A glutamate at the start of a helix stands out in this site on the MIP18 family-like domain-containing protein from Lactobacillaceae: it offers a binder both a side chain to lie against and a backbone open to hydrogen bonding.

Target sequence: MDQEKLVNDILTALGRVIDPELGIDILNLGLIYDVEVNEHTALVKMTLTTMGCPLSDILEANIKKEITQIEGIDDCQVKIVWYPVWTADKISEAGKRALGLVR

Starting nanobody (VHH): QVQLVESGGGLVQAGGSLRLSCAASGFTSRIYEMAWFRRAPGKEREFVAAIGRSSGGTFYTDSVKGRFTISRDHAKNTVSLQMNSLRPEDTAVYYCAARAVGVDNSGGYDYWGQGTRVTVSA

Here is the predicted structure of the unmutated complex.
């Protein structure tokens, strides 16, 4: 099992998970702080744009759905962290343009 | 852990074309966006173009839209910038940059190349 390939597949999968309020994917929003693979388990460390976000369960479910479809991944654990604090600077250039934050 | 190396800069007359390349090496699986920035003499570094991984798309600053094209090369973590209809105001050092998961420093791009110089003469 190639760890670099699995990480690549995980990031590709995360690019399909859309934040339902902002309409862009959570990878471009800068919400993903780390990914790891331990044997057949994907470990995703991420944050949210506001503490207590009511969408966290929906995002976690969508992340697990997309990632467990990857061949070689049986389980996905999502850890929500609040440090470092997310700011709009973490949004990718693609994301900023999709949201109309830059001209 | 990731190195970015630009190539393809040089001197060209206005109206001409150049193609810049950026080769990424090292642990590149975590890169999710690559971009070109430029810094003209006496000016701040400005965004030029970006390309997302997967279906992230391509994006351009207004002053280069329609003239520059960012793309990925086949089978490699190499990103190119095709620059057509060059103007003297495109003269700058062009930098390749990358964003990656697992390298967080309060926003911005995590890895930068040393730059390649483009000079457009009138």
């Amino acid at each position: 099992m190639d760890q670099e390939k699995l990480v690549n597949d995980i990031l590709t999968a995360l690019g399909r998970v859309i934040d339902p309020e902002l309409g862009i994917d959570i990878l471009n929003l800068g919400l993903i702080y780390d990914v790891e693979v331990n044997e057949h388990t994907a470990l995703v460390k991420m944050t949210l744009t506001t503490m207590g976000c009511p969408l966290s369960d929906i995002l976690e479910a969508n992340i697990k759905k997309e990632i467990t479809q990857i061949e070689g991944i049986d389980d996905c654990q999502v850890k929500i962290v609040w440090y470092p604090v997310w700011t709009a600077d973490k949004i990718s250039e693609a994301g900023k343009r999709a949201l109309g934050l830059v001209r | 852990q990731v190195q970015l190396v630009e190539s393809g800069g040089g001197l060209v007359q206005a109206g001409g074309s150049l193609r810049l390349s950026c080769a990424a090496s090292g642990f590149t699986s975590r890169i999710y966006e690559m971009a070109w920035f430029r810094r003209a003499p006496g000016k701040e570094r400005e965004f030029v173009a970006a390309i997302g991984r997967s279906s992230g798309g391509t994006f351009y600053t207004d002053s280069v839209k329609g003239r520059f094209t960012i793309s990925r090369d086949h089978a490699k973590n190499t990103v190119s910038l095709q620059m057509n209809s060059l103007r003297p105001e495109d003269t700058a050092v062009y930098y390749c940059a990358a964003r990656a998961v697992g390298v967080d420093n309060s926003g911005g791009y995590d890895y930068w190349g040393q730059g390649t110089r483009v000079t457009v003469s009138a």

All structures and outcomes here are computed, so they are plausible expectations that no measurement has checked. Numbering is sequential along each chain. Each variant is made from, and compared with, the best design so far, called the parent.

## Position 99

What does changing the binder's arginine 99 to tyrosine do? Computed binding goes down. This CDR3 arginine hydrogen-bonds to the backbone of target Ile91 and rests against Ser92. The variant has no reliable pose, perhaps because a rigid ring cannot reproduce that reach.

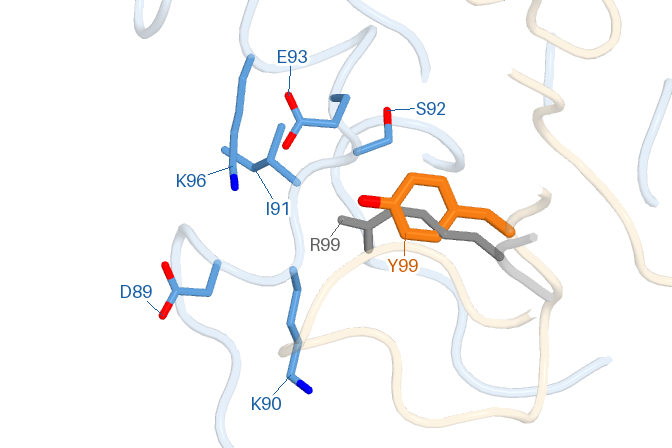
Arginine 99 to tyrosine near target Ile91 and Ser92, with the old side chain gray, the new one orange and target residues blue. Only one of the repeated predictions is pictured each time, with dashes for its possible hydrogen bonds; the text counts only contacts that most of the models share.

## Position 102

How does glycine 102 to arginine fare in CDR3? Predicted binding is about the same, and the parent stays. The backbone hydrogen bond to target Tyr33 passes to binder Val103, while Arg102 only grazes Tyr33. Binder Asp104 loses its salt bridge to target Lys90, but Arg99 is no longer near the like-charged target Lys96, a possible offset.

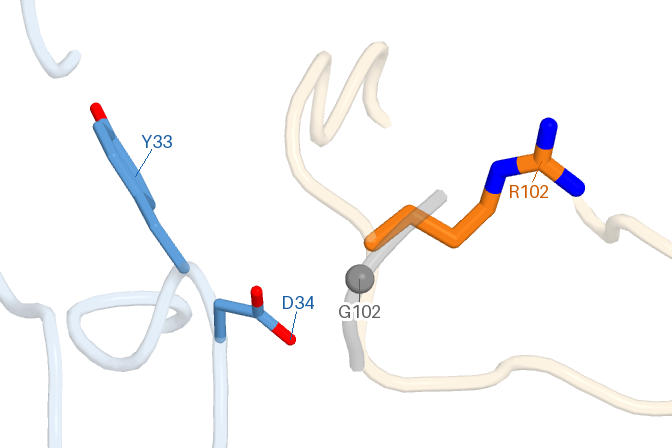
Glycine 102 to arginine beside target Tyr33 and Asp34.

## Position 33

What follows from glutamate 33 to lysine in CDR1? The variant is predicted to bind more weakly. Glu33 hydrogen-bonds to the backbone of target Glu93 and Ala94, whereas lysine's placement is uncertain. The start of a helix generally favors negative charge, which may explain the loss.

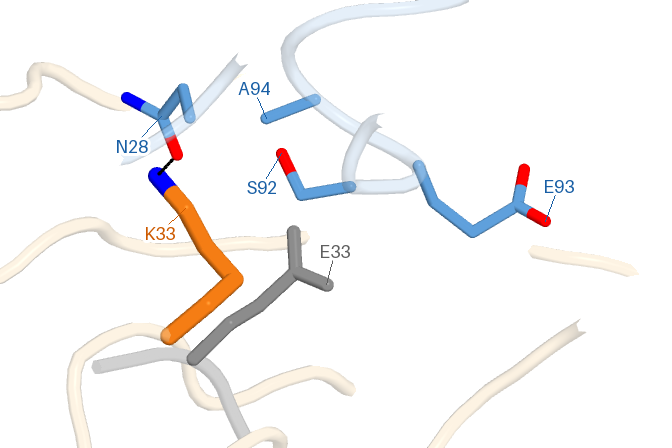
Glutamate 33 to lysine near target Ser92, Glu93 and Ala94.

## Positions 29 and 53

What if serine 29 to glutamate accompanies arginine 53 to isoleucine? The pair is computed to be unfavorable. In the parent, Ser29 hydrogen-bonds to target Glu4, and Arg53 to target Asn8. No dependable pose emerges; repulsion from Glu4 or isoleucine's nonpolar side chain could be responsible.

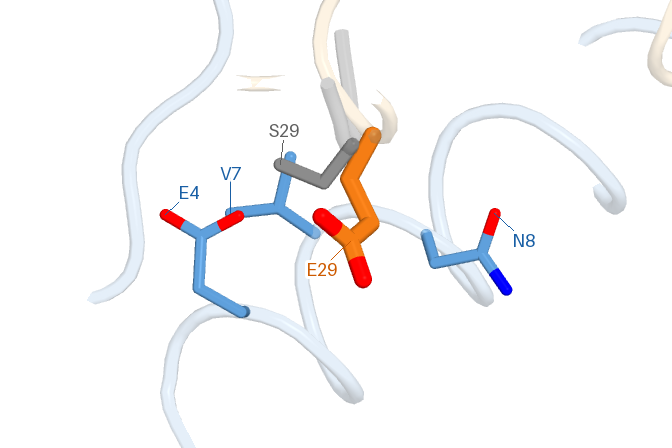
Serine 29 to glutamate, overlaid on the parent's pose, near target Glu4, Val7 and Asn8.

## Position 53

Does arginine 53 to lysine matter in CDR2? Computed binding goes up, and this variant becomes the parent. Lysine keeps a hydrogen bond to target Asn8, gives up the one to its backbone, and lies along Asn8, Leu11 and Thr12. Binder Ser54 also meets Thr12. The slimmer cation may fit this helix better, although some packing elsewhere is lost.

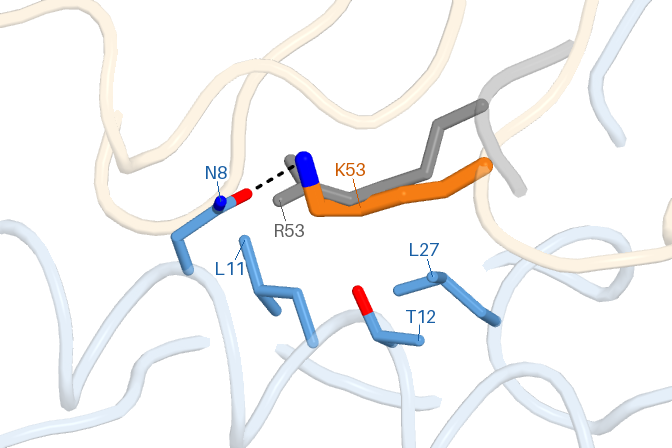
Arginine 53 to lysine beside target Asn8, Leu11 and Thr12.

## Positions 27 and 28

What comes of phenylalanine 27 to arginine with threonine 28 to glutamate? Predicted binding holds level, and neither is kept. Both original CDR1 residues only brush target Glu4. Arg27 does likewise and Glu28 makes no lasting contact, suggesting peripheral positions.

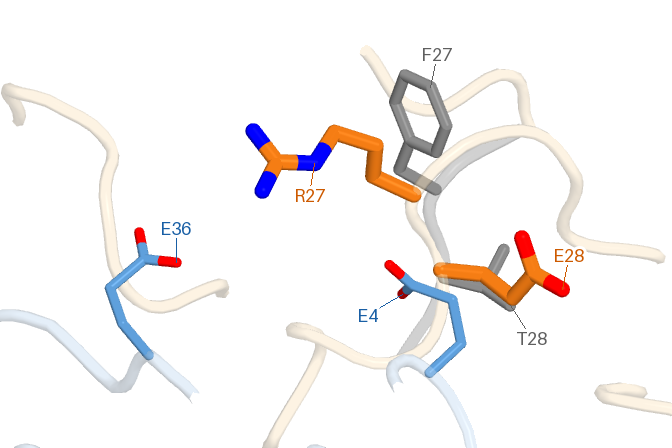
Phenylalanine 27 to arginine and threonine 28 to glutamate, with target Glu4 and Glu36.

## Position 29

How does the interface respond to serine 29 to threonine? Computed binding falls. Binder Ser29 hydrogen-bonds to target Glu4 and nestles against Val7. Threonine retains a hydroxyl but cannot be placed reliably, so there may be little room for its extra methyl group.

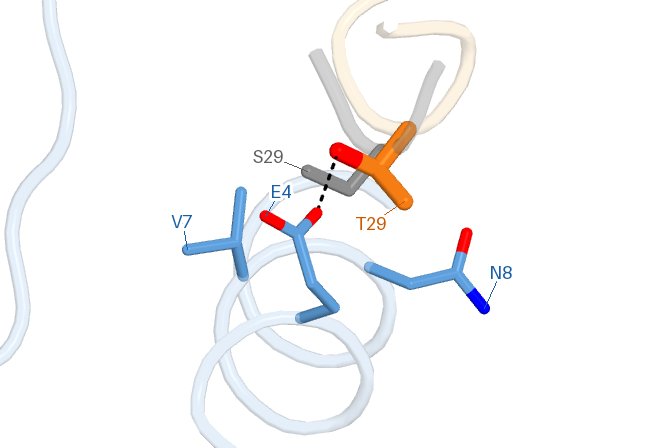
Serine 29 to threonine near target Glu4, Val7 and Asn8.

## Position 59

What about phenylalanine 59 to tyrosine in CDR2? The substitution is computed to be neutral, so the parent stands. Either ring lies against target Ala94 and Arg97, and the added hydroxyl finds no evident partner.

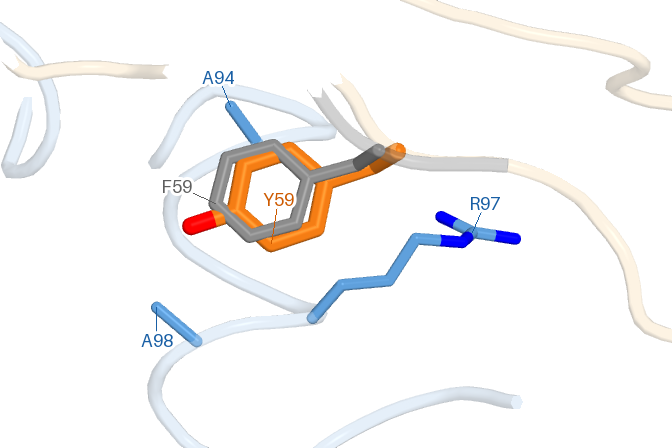
Phenylalanine 59 to tyrosine beside target Ala94 and Arg97.

## Position 33 with Lys53 present

How does glutamate 33 to lysine behave in the current parent? It is predicted to bind far more weakly. The glutamate that hydrogen-bonds to the backbone of target Ala94 is gone, and the pose is unresolved. Lysine's inability to accept that bond is a likely cause.

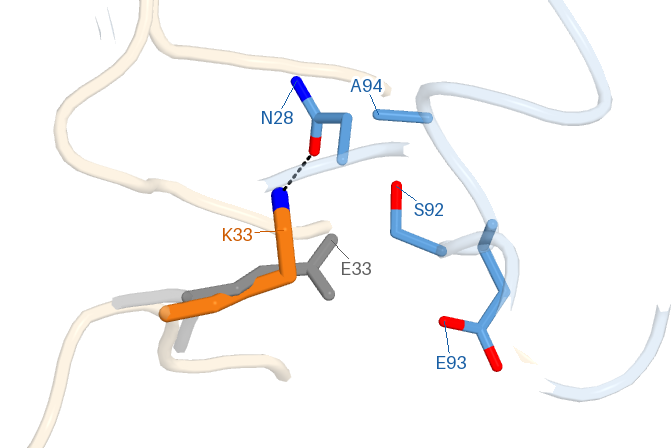
Glutamate 33 to lysine with target Asn28, Ser92, Glu93 and Ala94.

## Position 101

What is the effect of valine 101 to methionine in CDR3? Computed binding drops. Valine sits against the hydrophobic target residues Leu11 and Ile32. Methionine gives no trustworthy arrangement, hinting that this patch prefers a compact side chain to a long, flexible one.

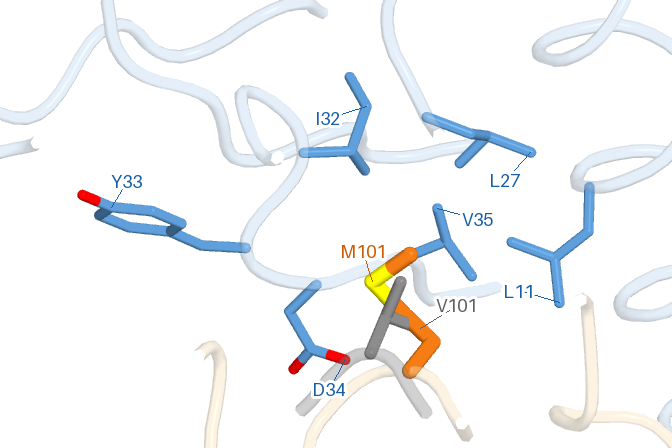
Valine 101 to methionine near target Leu11 and Ile32.

## Position 107

Does glycine 107 to asparagine make a difference in CDR3? Predicted binding is essentially unchanged, and glycine stays. Glycine skims target Asp89 and Lys90, and asparagine only Asp89, so the amide seems to add little. Binder Ser54 also loses touch with target Thr12.

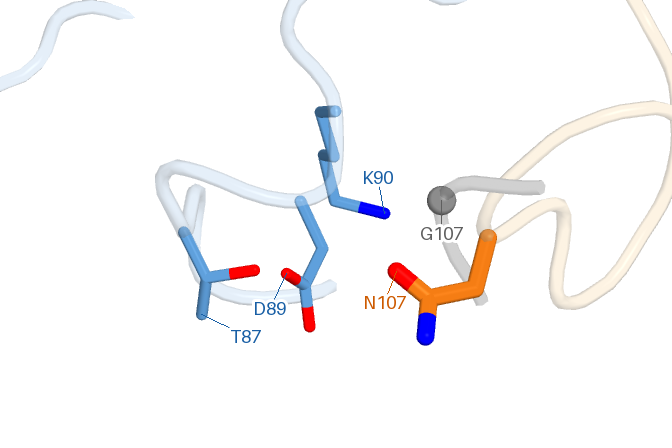
Glycine 107 to asparagine near target Asp89 and Lys90.

## Positions 33 and 54

What happens with glutamate 33 to aspartate plus serine 54 to arginine? The combination is computed to be unfavorable. The parent's Glu33 reaches the backbone of target Ala94, and its Ser54 touches target Thr12. Aspartate may be too short or arginine too bulky, but the pose is uncertain and neither is tested alone.

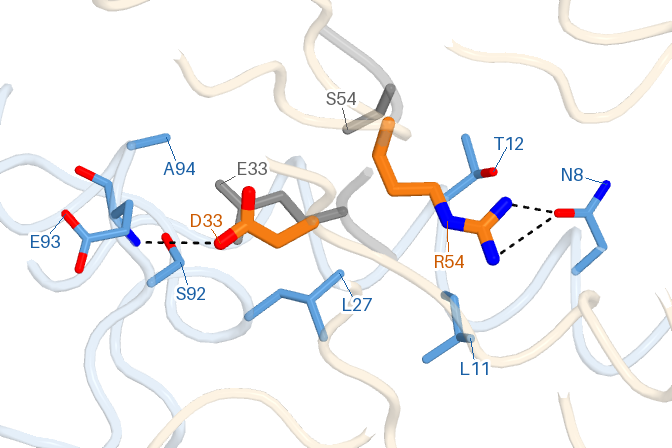
Glutamate 33 to aspartate and serine 54 to arginine, with target Thr12, Glu93 and Ala94.

## Positions 29 and 30

Where do serine 29 to isoleucine and arginine 30 to asparagine lead? Computed binding goes down sharply. Binder Ser29 bonds to target Glu4, while Arg30 forms a salt bridge with target Asp34 and a hydrogen bond to the Val35 backbone. The variant lacks a clear pose, and losing the hydroxyl, the charge or both could explain the result.

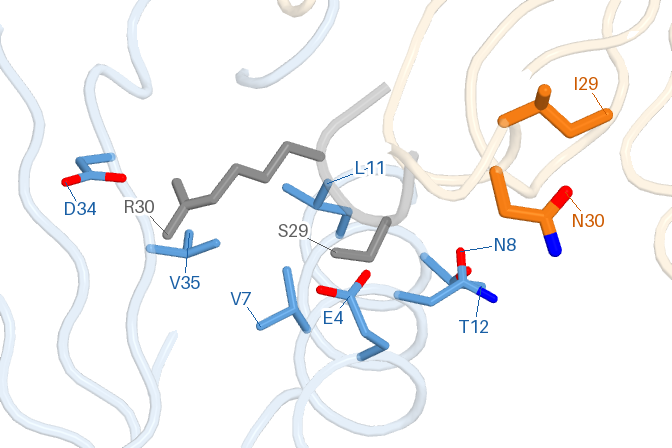
Serine 29 to isoleucine and arginine 30 to asparagine, overlaid on the parent's pose, near target Glu4, Asp34 and Val35.

## Position 52

What does glycine 52 to serine do in CDR2? The variant is predicted to bind more tightly and becomes the parent. Glycine has no steady partner, whereas serine hydrogen-bonds to target Asn28. Binder Ser54 trades target Thr12 for a hydrogen bond to Asp25, and binder Glu33 gains one to target Ser92. The small hydroxyl may help organize this polar region.

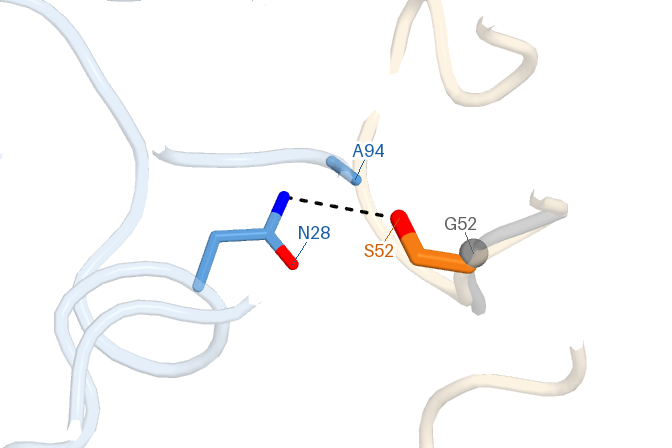
Glycine 52 to serine near target Asn28 and Ala94.

## Positions 99 and 109

How do arginine 99 to lysine and tyrosine 109 to histidine fare together? Computed binding rises, and both are carried forward. Lys99 still touches target Ser92 but lacks arginine's bond to the Lys90 backbone, and His109 loses tyrosine's steady contact with target Glu93. Binder Glu33 and framework Phe37 now press against Glu93, while other hydrogen bonds disappear. These mixed changes do not clearly explain the gain.

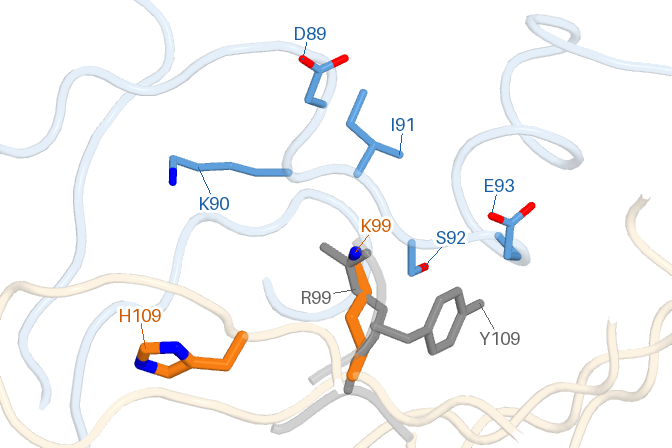
Arginine 99 to lysine and tyrosine 109 to histidine near target Lys90, Ser92 and Glu93.

## Positions 59 and 99

What results from phenylalanine 59 to tyrosine with lysine 99 to arginine? The pair is computed to be favorable, and both are kept. Tyr59 preserves the contacts with target Ala94 and Arg97, while Arg99 adds hydrogen bonds to the backbone of target Lys90 and Ile91. Binder Ser52, Gly102 and Asn105 gain bonds to target Asn28, Tyr33 and Lys90, respectively. Tyrosine's earlier neutral result points toward arginine, though that comparison involves a different parent.

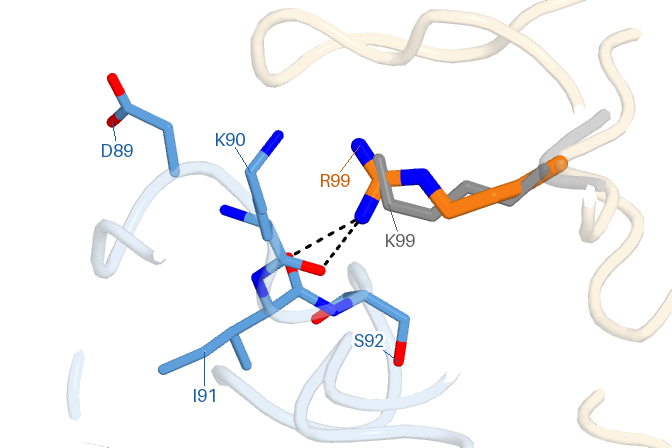
Lysine 99 to arginine beside target Lys90, Ile91 and Ser92.

## The resulting design

This last variant is the best overall and is predicted to bind far more tightly than the starting nanobody. It carries glycine 52 to serine, arginine 53 to lysine, phenylalanine 59 to tyrosine and tyrosine 109 to histidine.

Final sequence: QVQLVESGGGLVQAGGSLRLSCAASGFTSRIYEMAWFRRAPGKEREFVAAISKSSGGTYYTDSVKGRFTISRDHAKNTVSLQMNSLRPEDTAVYYCAARAVGVDNSGGHDYWGQGTRVTVSA

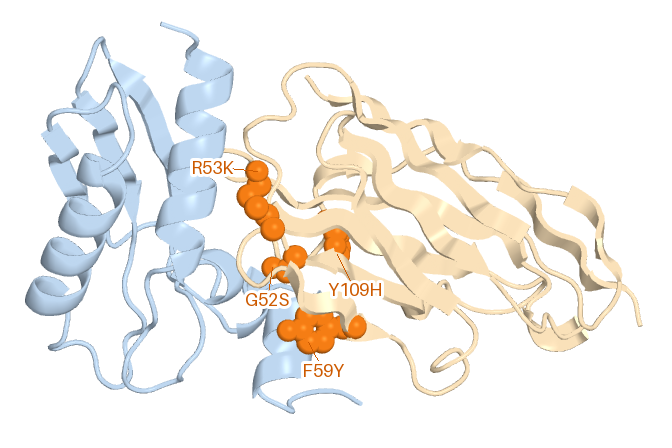
The whole final complex, with the target pale blue, the binder pale orange and side chains that differ from the start as orange spheres.

## What the predictions favor

Around target Glu93, the predictions favor a binder glutamate at 33 to accept backbone hydrogen bonds, with aromatic rings at 37, 47 and 59 against the helix. Arginine at 99 reaches the target backbone just before that helix.

Elsewhere, they favor a small serine at 29 beside target Glu4, arginine at 30 opposite target Asp34, and compact valine at 101 on target Leu11 and Ile32. In CDR2, serines at 52 and 54 suit target Asn28 and Asp25, and lysine at 53 suits target Asn8.

They argue against a positive charge at binder position 33, larger side chains at 29, tyrosine at 99 and methionine at 101. The substitutions tried at 27, 28, 102 and 107 leave predicted binding about where it is.